Changing a nanobody against a MYND-type domain protein

The target was a MYND-type domain-containing protein from Aureoumbra lagunensis: MQDDADAQCNLGYCYYNGHGVEQSYETALEFYRRAADKTSMYRDSFIECYIAGCGIDAANDIKLYRVLDRKARGGCRHAREYLREKASTNAQAAYRFSRYLRSQGDALAQEYFDRARNMGLDNLRNFPICASCGNVGLDVSLCGRCRRKYFCGPACIQKAWQVHRHECSRS

The starting nanobody, numbered sequentially rather than by an antibody scheme, was: DVQLVESGGGLVQPGGSLRLSCAASESIASIQIMAWYRQGPGEQRELVAVITIGGFTNYADSVKGRFTISRDNAKNMVYLLMSNLRPEDTAVYYCNRAGMDPWGQGTQVTVSS

Predicted starting complex, target first:
Amino acid sequence: MQDDADAQCNLGYCYYNGHGVEQSYETALEFYRRAADKTSMYRDSFIECYIAGCGIDAANDIKLYRVLDRKARGGCRHAREYLREKASTNAQAAYRFSRYLRSQGDALAQEYFDRARNMGLDNLRNFPICASCGNVGLDVSLCGRCRRKYFCGPACIQKAWQVHRHECSRS
Amino acid sequence: DVQLVESGGGLVQPGGSLRLSCAASESIASIQIMAWYRQGPGEQRELVAVITIGGFTNYADSVKGRFTISRDNAKNMVYLLMSNLRPEDTAVYYCNRAGMDPWGQGTQVTVSS
């Protein structure tokens, strides 16, 4: 098992650098992916190769975790697990993983969003927040009447209506 | 061939710490992956820690939280800092480029009360 993973990783290295073979980034990435499939010990080797091929500076947290969120949504379990692990120490990773979980209907999405907020991520302060349930981001829309408060939909407006009706005026 | 010389092993009590070193005969600055392996008595060699050229790291579950791999490309060195050592960590430790020949002699770590 480990010998197989090491062999896949070495083939990835050979194709990445053109050692004894015609250089091929796509072939290198596939071999690195196969190594990561065999052992999580090579997961981050695959992630590093992938983000390098995308032209992403690993220091750019916003771009990095946006791309890995997209990759995870495309079914890549290595990107998903990388996001999950980084979400314990990085606010952008926690935010992006929360969005990934919401896209999957996973109830843990709110937990990871709260983690990102507690880490002081300034980006979240710029996103609309549902006035009823606290949901953040692209899942919320302005109230059609007043256009001053955001809500997930009619159910959230209904829950908040006792308070919101007193401030909801046509704009 | 890149020759790798491991050092820093020894006899240590449970709970102790050791820092293993790996000196390479050629520059490691362009080597994408460096790793530490270990082989206990009668066991197969197992991958313990991996570090990429960009500093990404992965660890075996049995050592996660206790071992730290690092590389110093300027000094041409790879390190394994081992903390809270257990008798189960007793093994010959090897530095390698993801399982490529040749292997060094390794350095013996013995954790015994």

All the structures and binding effects here were inferred by computation, not observed.

We begin with A98R, in the binder's CDR3, where alanine hydrogen-bonded through its backbone to target N10. Carrying A98R, the binder was predicted to be far weaker than the starting design, which remained the current lead. Arginine bonded to N10 and leaned on target Y13, but binder I33 lost target C9. Perhaps so long a side chain nudged the neighboring loop away.

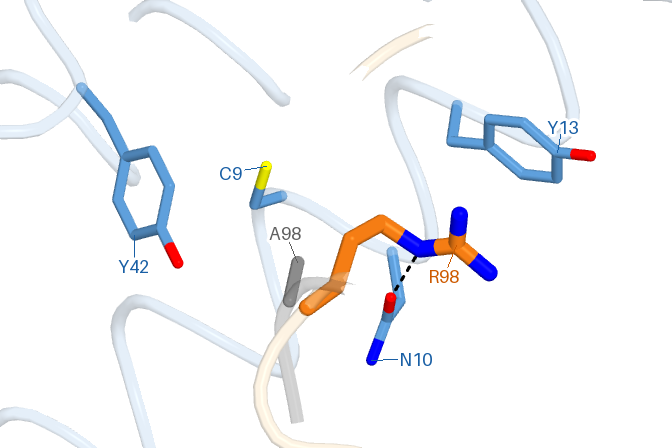
A98R near target C9, N10, Y13 and Y42, with the old side chain gray, the new one orange and target residues blue. Dashes in these pictures mark polar contacts in a single prediction; the discussion ignores those that don't recur across predictions.

Next came N58L+G99W. N58, in CDR2, lay against target M41 and D44 and hydrogen-bonded to the D44 backbone, while G99 only grazed target D6 and N10. Modelled with the target, this mutant seemed a much weaker binder. It had no reliable placement. Leucine cannot make the asparagine's side-chain bond, though the bulky tryptophan could also have been responsible.

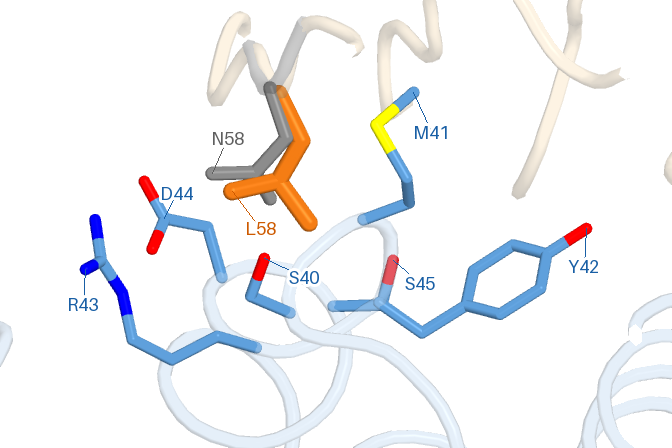
N58L overlaid on the earlier pose, beside target M41 and D44.

G54L+G99E replaced that same glycine and another in CDR2, whose backbone bonded to target E48. For the complex, this was predicted to be a sharply affinity-reducing pair. No dependable arrangement emerged. Glutamate near target D6 might have been repelled, but the two changes could not be separated.

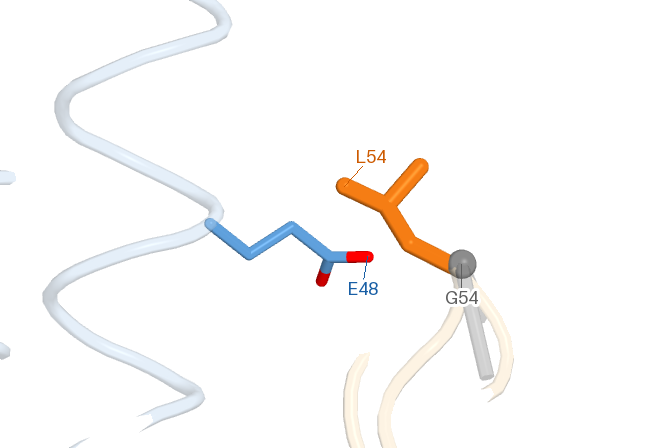
G54L overlaid on the earlier pose, beside target E48.

In T57N+R97K, the original binder residues merely brushed target D44 and N10, respectively. Predicted affinity fell far below that of the current lead. The binding geometry became uncertain, and such faint contacts do not explain why.

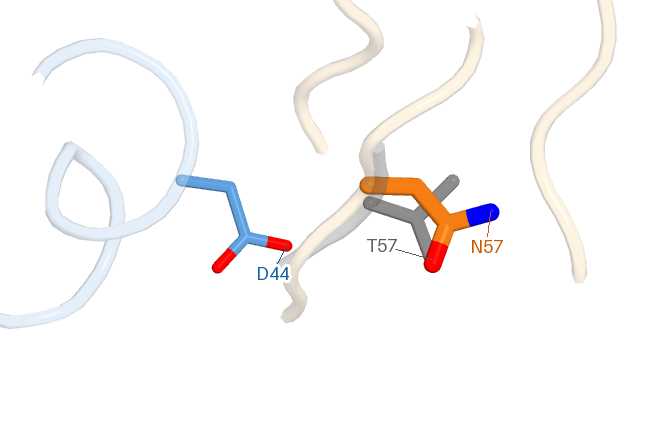
T57N near target D44.

T52H changed a CDR2 threonine that rested on target S45 and E48 and hydrogen-bonded to E48. Following this change, the complex showed severely impaired binding in the model. The nanobody could not be placed with confidence. A small hydroxyl-bearing side chain probably fitted where a ring could not.

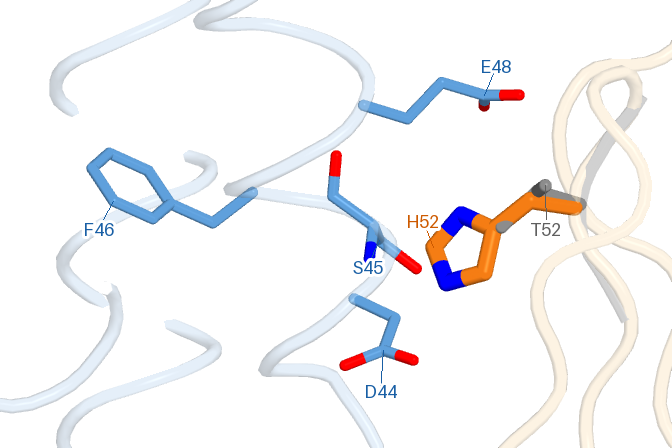
T52H overlaid on the earlier pose, near target S45 and E48.

N58I+G99D returned to the asparagine on target M41 and D44 and the glycine near target D6. Carrying these changes, the binder was expected to be much weaker than the current lead. Again no trustworthy structure resulted. The missing hydrogen bond and an acid near D6 were both plausible causes.

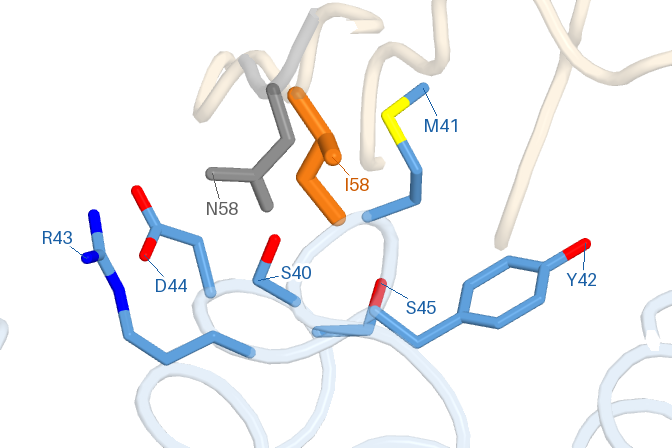
N58I overlaid on the earlier pose, beside target M41 and D44.

S30V+I53K altered binder residues that skimmed target Y13 and E48, respectively. In the modelled complex, this mutant seemed no different as a binder, and it was not kept. Both replacements stayed at the fringe, so lysine apparently gained little from the nearby acid.

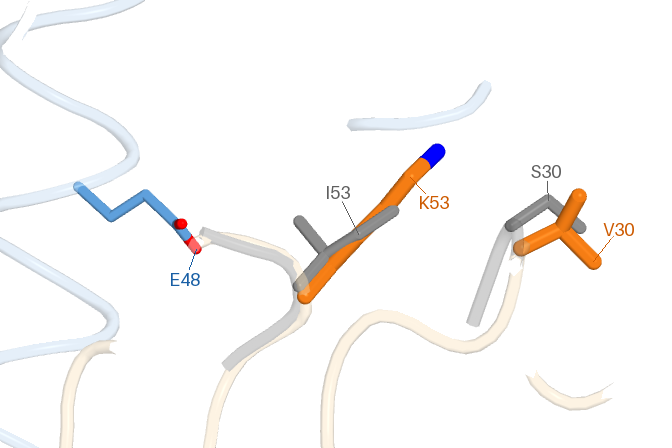
S30V and I53K, with target E48.

G54W+F56W placed two tryptophans in CDR2. G54 had offered only its backbone bond to target E48, whereas F56 lay on target D44, E48, I51 and Y82. The pair was computed to be affinity-enhancing and became the current lead. W54 kept the backbone bond and spread across target E48, I51, A52 and A58, while W56 traded I51 for I47. Covering this largely nonpolar patch probably helped, although neither change was tried alone.

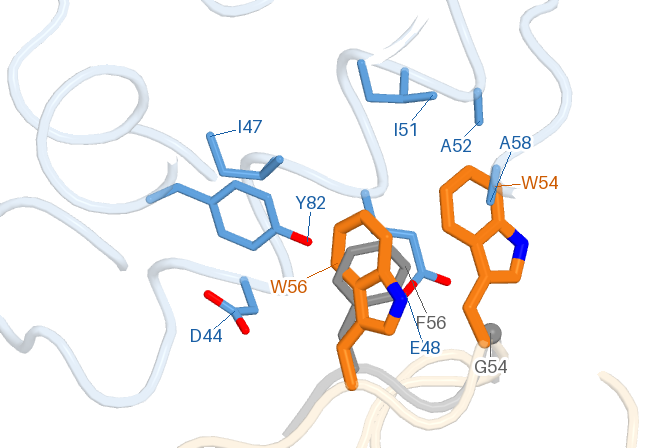
G54W and F56W among target I47, E48, I51, A52, A58 and Y82.

Then came V50I+R97F. Binder V50 sat on target M41 and Y42, and R97 hardly reached target N10. Predicted affinity was greatly diminished against the current lead. The new residues touched the same partners, but binder Y37 lost its packing against target Q2, and binder N58 lost a hydrogen bond to D44. One or both substitutions may have shifted how the nanobody sat.

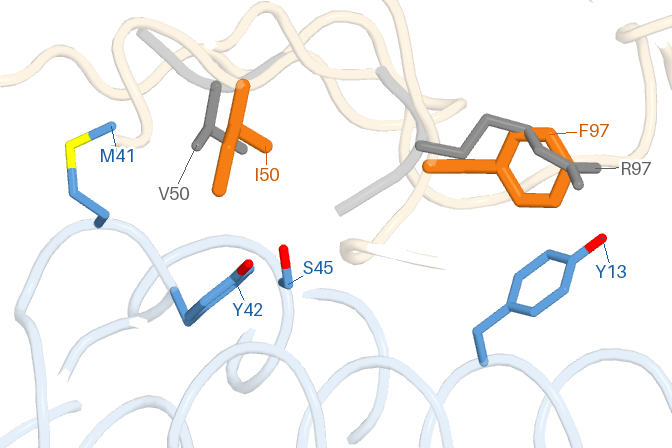
V50I and R97F, with target Y13, M41, Y42 and S45.

I33V+Y59I shortened a CDR1 residue that by now touched target C9, Y42 and S45, and replaced a tyrosine at the edge of target M41. Following these changes, the complex showed improved predicted binding, and this became the current lead. V33 retained only C9 and I59 remained peripheral, but binder T52 gained target D44 and binder A60 gained M41. Smaller side chains may have let the surfaces settle together.

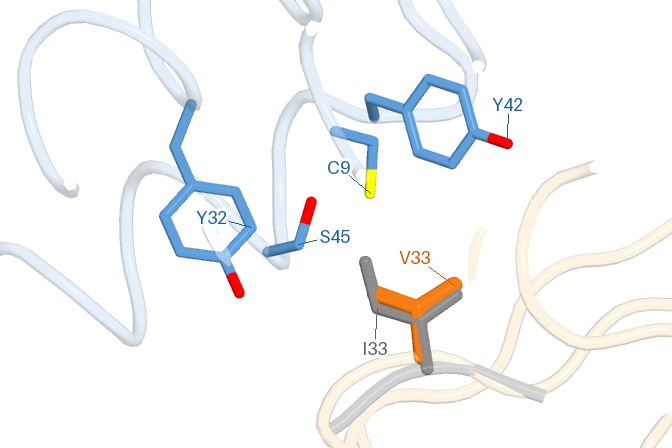
I33V near target C9, Y42 and S45.

Q32Y+W56I changed the binder glutamine on target Y13 and the tryptophan on target D44, I47, E48 and Y82. Carrying both, the binder was predicted to be far weaker than the current lead. Its position was poorly defined. Isoleucine probably could not cover what an aromatic ring had, though the tyrosine may have contributed.

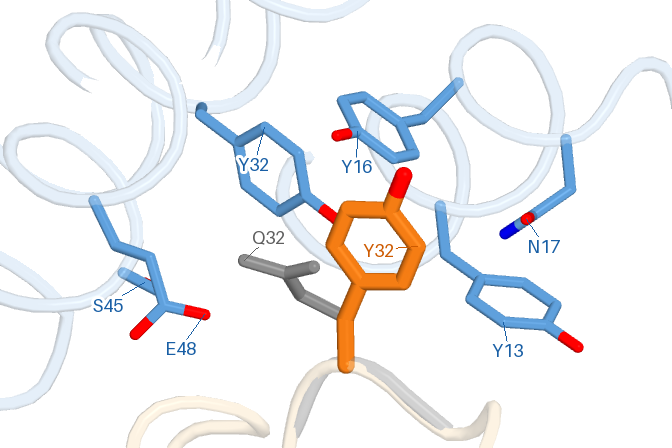
Q32Y overlaid on the earlier pose, near target Y13, Y16 and N17.

V33P replaced the binder valine resting on target C9. Modelled in the complex, the mutant seemed about equal to the current lead, which stayed. Proline touched C9 and Y13, and binder I53 gained target Y16 and a backbone bond to E48, while binder T52 lost its packing on E48. The gains and the loss may have cancelled.

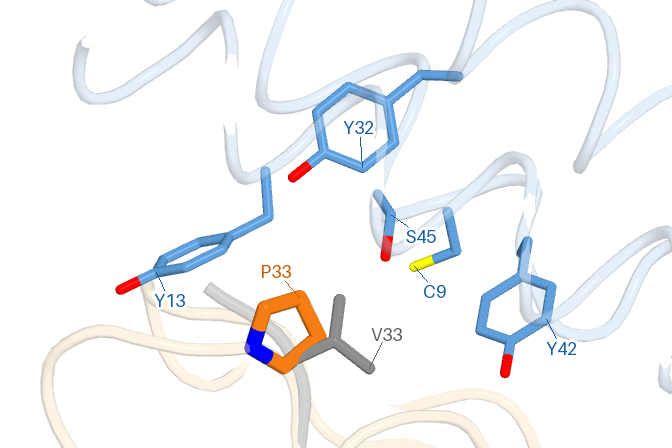
V33P near target C9 and Y13.

V33L+M100T changed that valine on C9 again, along with a CDR3 methionine lying against target N10. This was computed to be an affinity-reducing pair. Leucine reached target Y42 as well as C9, and threonine hydrogen-bonded to N10. The added interactions did not explain the decline, though extra bulk at 33 or lost methionine packing might have.

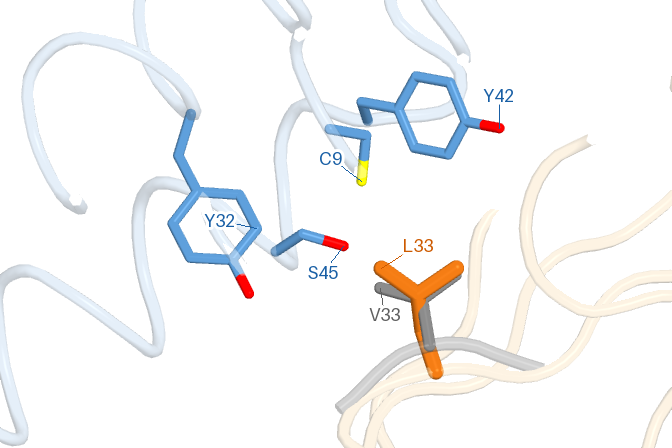
V33L near target C9 and Y42.

W56F+N58L altered the tryptophan spanning target D44, I47, E48 and Y82, and the asparagine on target M41 that was doubly anchored to D44. Predicted affinity dropped far below the current lead's. No convincing complex formed. Since phenylalanine had been accommodated in the starting design, suspicion fell mainly on the leucine.

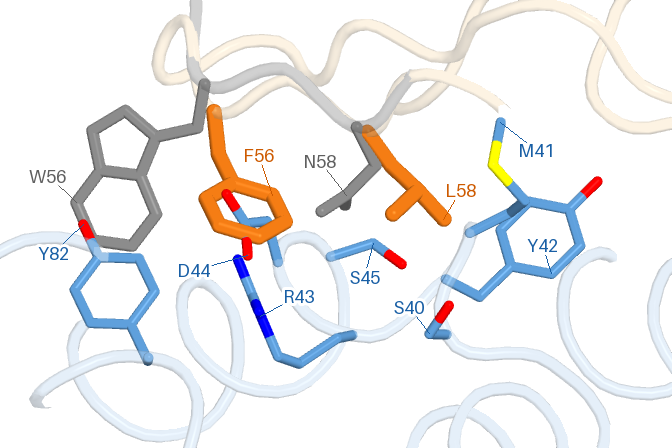
W56F and N58L overlaid on the earlier pose, with target M41, D44 and Y82.

A98P changed the CDR3 alanine, which now touched target C9 besides bonding to N10. Following A98P, the complex showed improved binding in the model, making this the current lead. Proline gave up the backbone bond but nestled against target D6, C9 and Y42. Binder R97 gained a bond to N10, S30 a backbone bond to target N17, and V33 contact with Y42, while T52 left D44 and M100 left N10. A compact, rigid ring likely suited this spot better than the long arginine had.

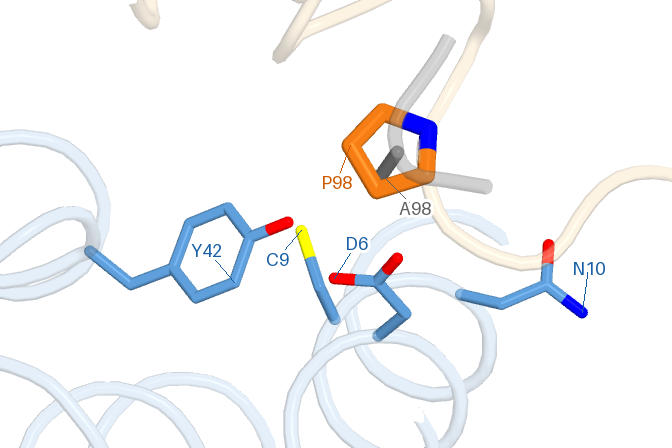
A98P among target D6, C9, N10 and Y42.

N58W changed only the binder asparagine that lay on target M41 and bonded to D44. Carrying it, the binder was expected to be much weaker than the current lead. No reliable docking was found. Together with the leucine and isoleucine mutants, this suggested that the site needed a small polar side chain.

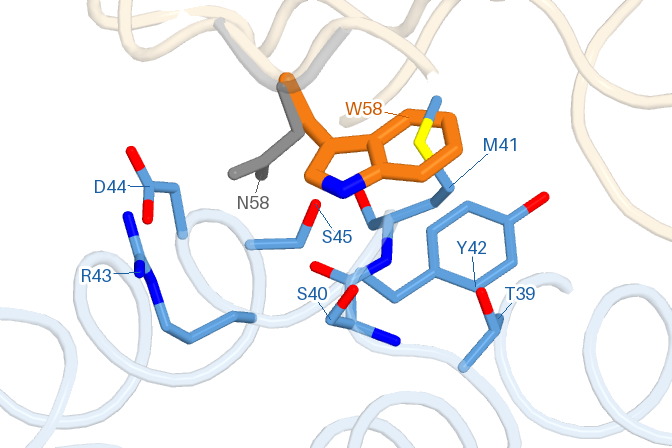
N58W overlaid on the earlier pose, beside target M41 and D44.

W56T+P98S replaced the tryptophan on target D44, I47, E48 and Y82, and the proline on target D6, C9 and Y42. Modelled with the target, this mutant seemed far weaker. Its placement was doubtful. Small polar residues probably sacrificed packing at both sites, in unknown shares.

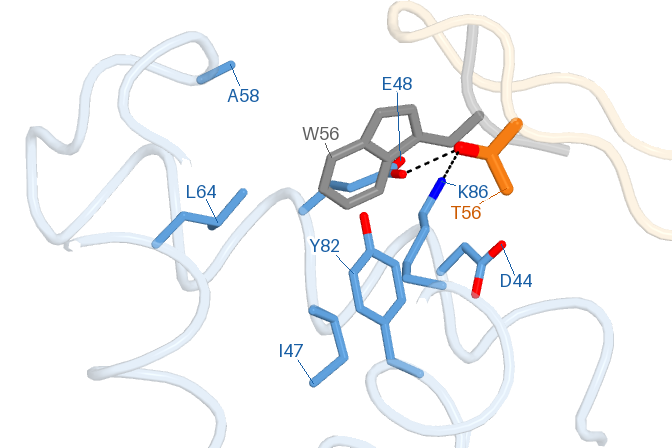
W56T near target D44, I47, E48 and Y82.

The best design overall therefore carried I33V+G54W+F56W+Y59I+A98P. It had a confidently modelled interface and was predicted to bind far better than the start: DVQLVESGGGLVQPGGSLRLSCAASESIASIQVMAWYRQGPGEQRELVAVITIWGWTNIADSVKGRFTISRDNAKNMVYLLMSNLRPEDTAVYYCNRPGMDPWGQGTQVTVSS

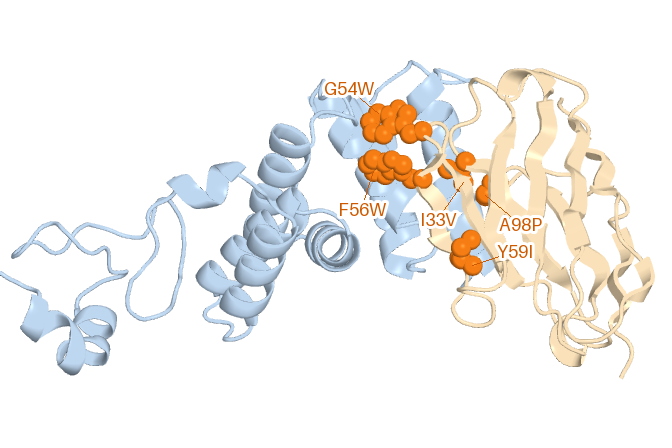
The final complex, with the target pale blue, the binder pale orange and changed side chains as orange spheres.

So what did this target want? The predictions favored broad aromatic side chains at binder 54 and 56, covering target I47, E48, I51, A52, A58 and Y82. Beside them, they favored small polar residues, with binder T52 bonding to target E48 and N58 to target D44. Around target C9 and Y42, they favored compact nonpolar ones: valine or proline at binder 33, and proline at 98. Binder Y37, R45, L47 and V50 held target Q2, D6, M41 and Y42, though of these only V50 was ever varied. Binder S30, Q32 and R97 supplied bonds to target N17 and N10.

The predictions argued most directly against histidine at binder 52, tryptophan at 58 and arginine at 98. On the weaker evidence of paired changes, they also disfavored aliphatic residues at 58, nonaromatic residues at 56, and bulky or acidic replacements for G99.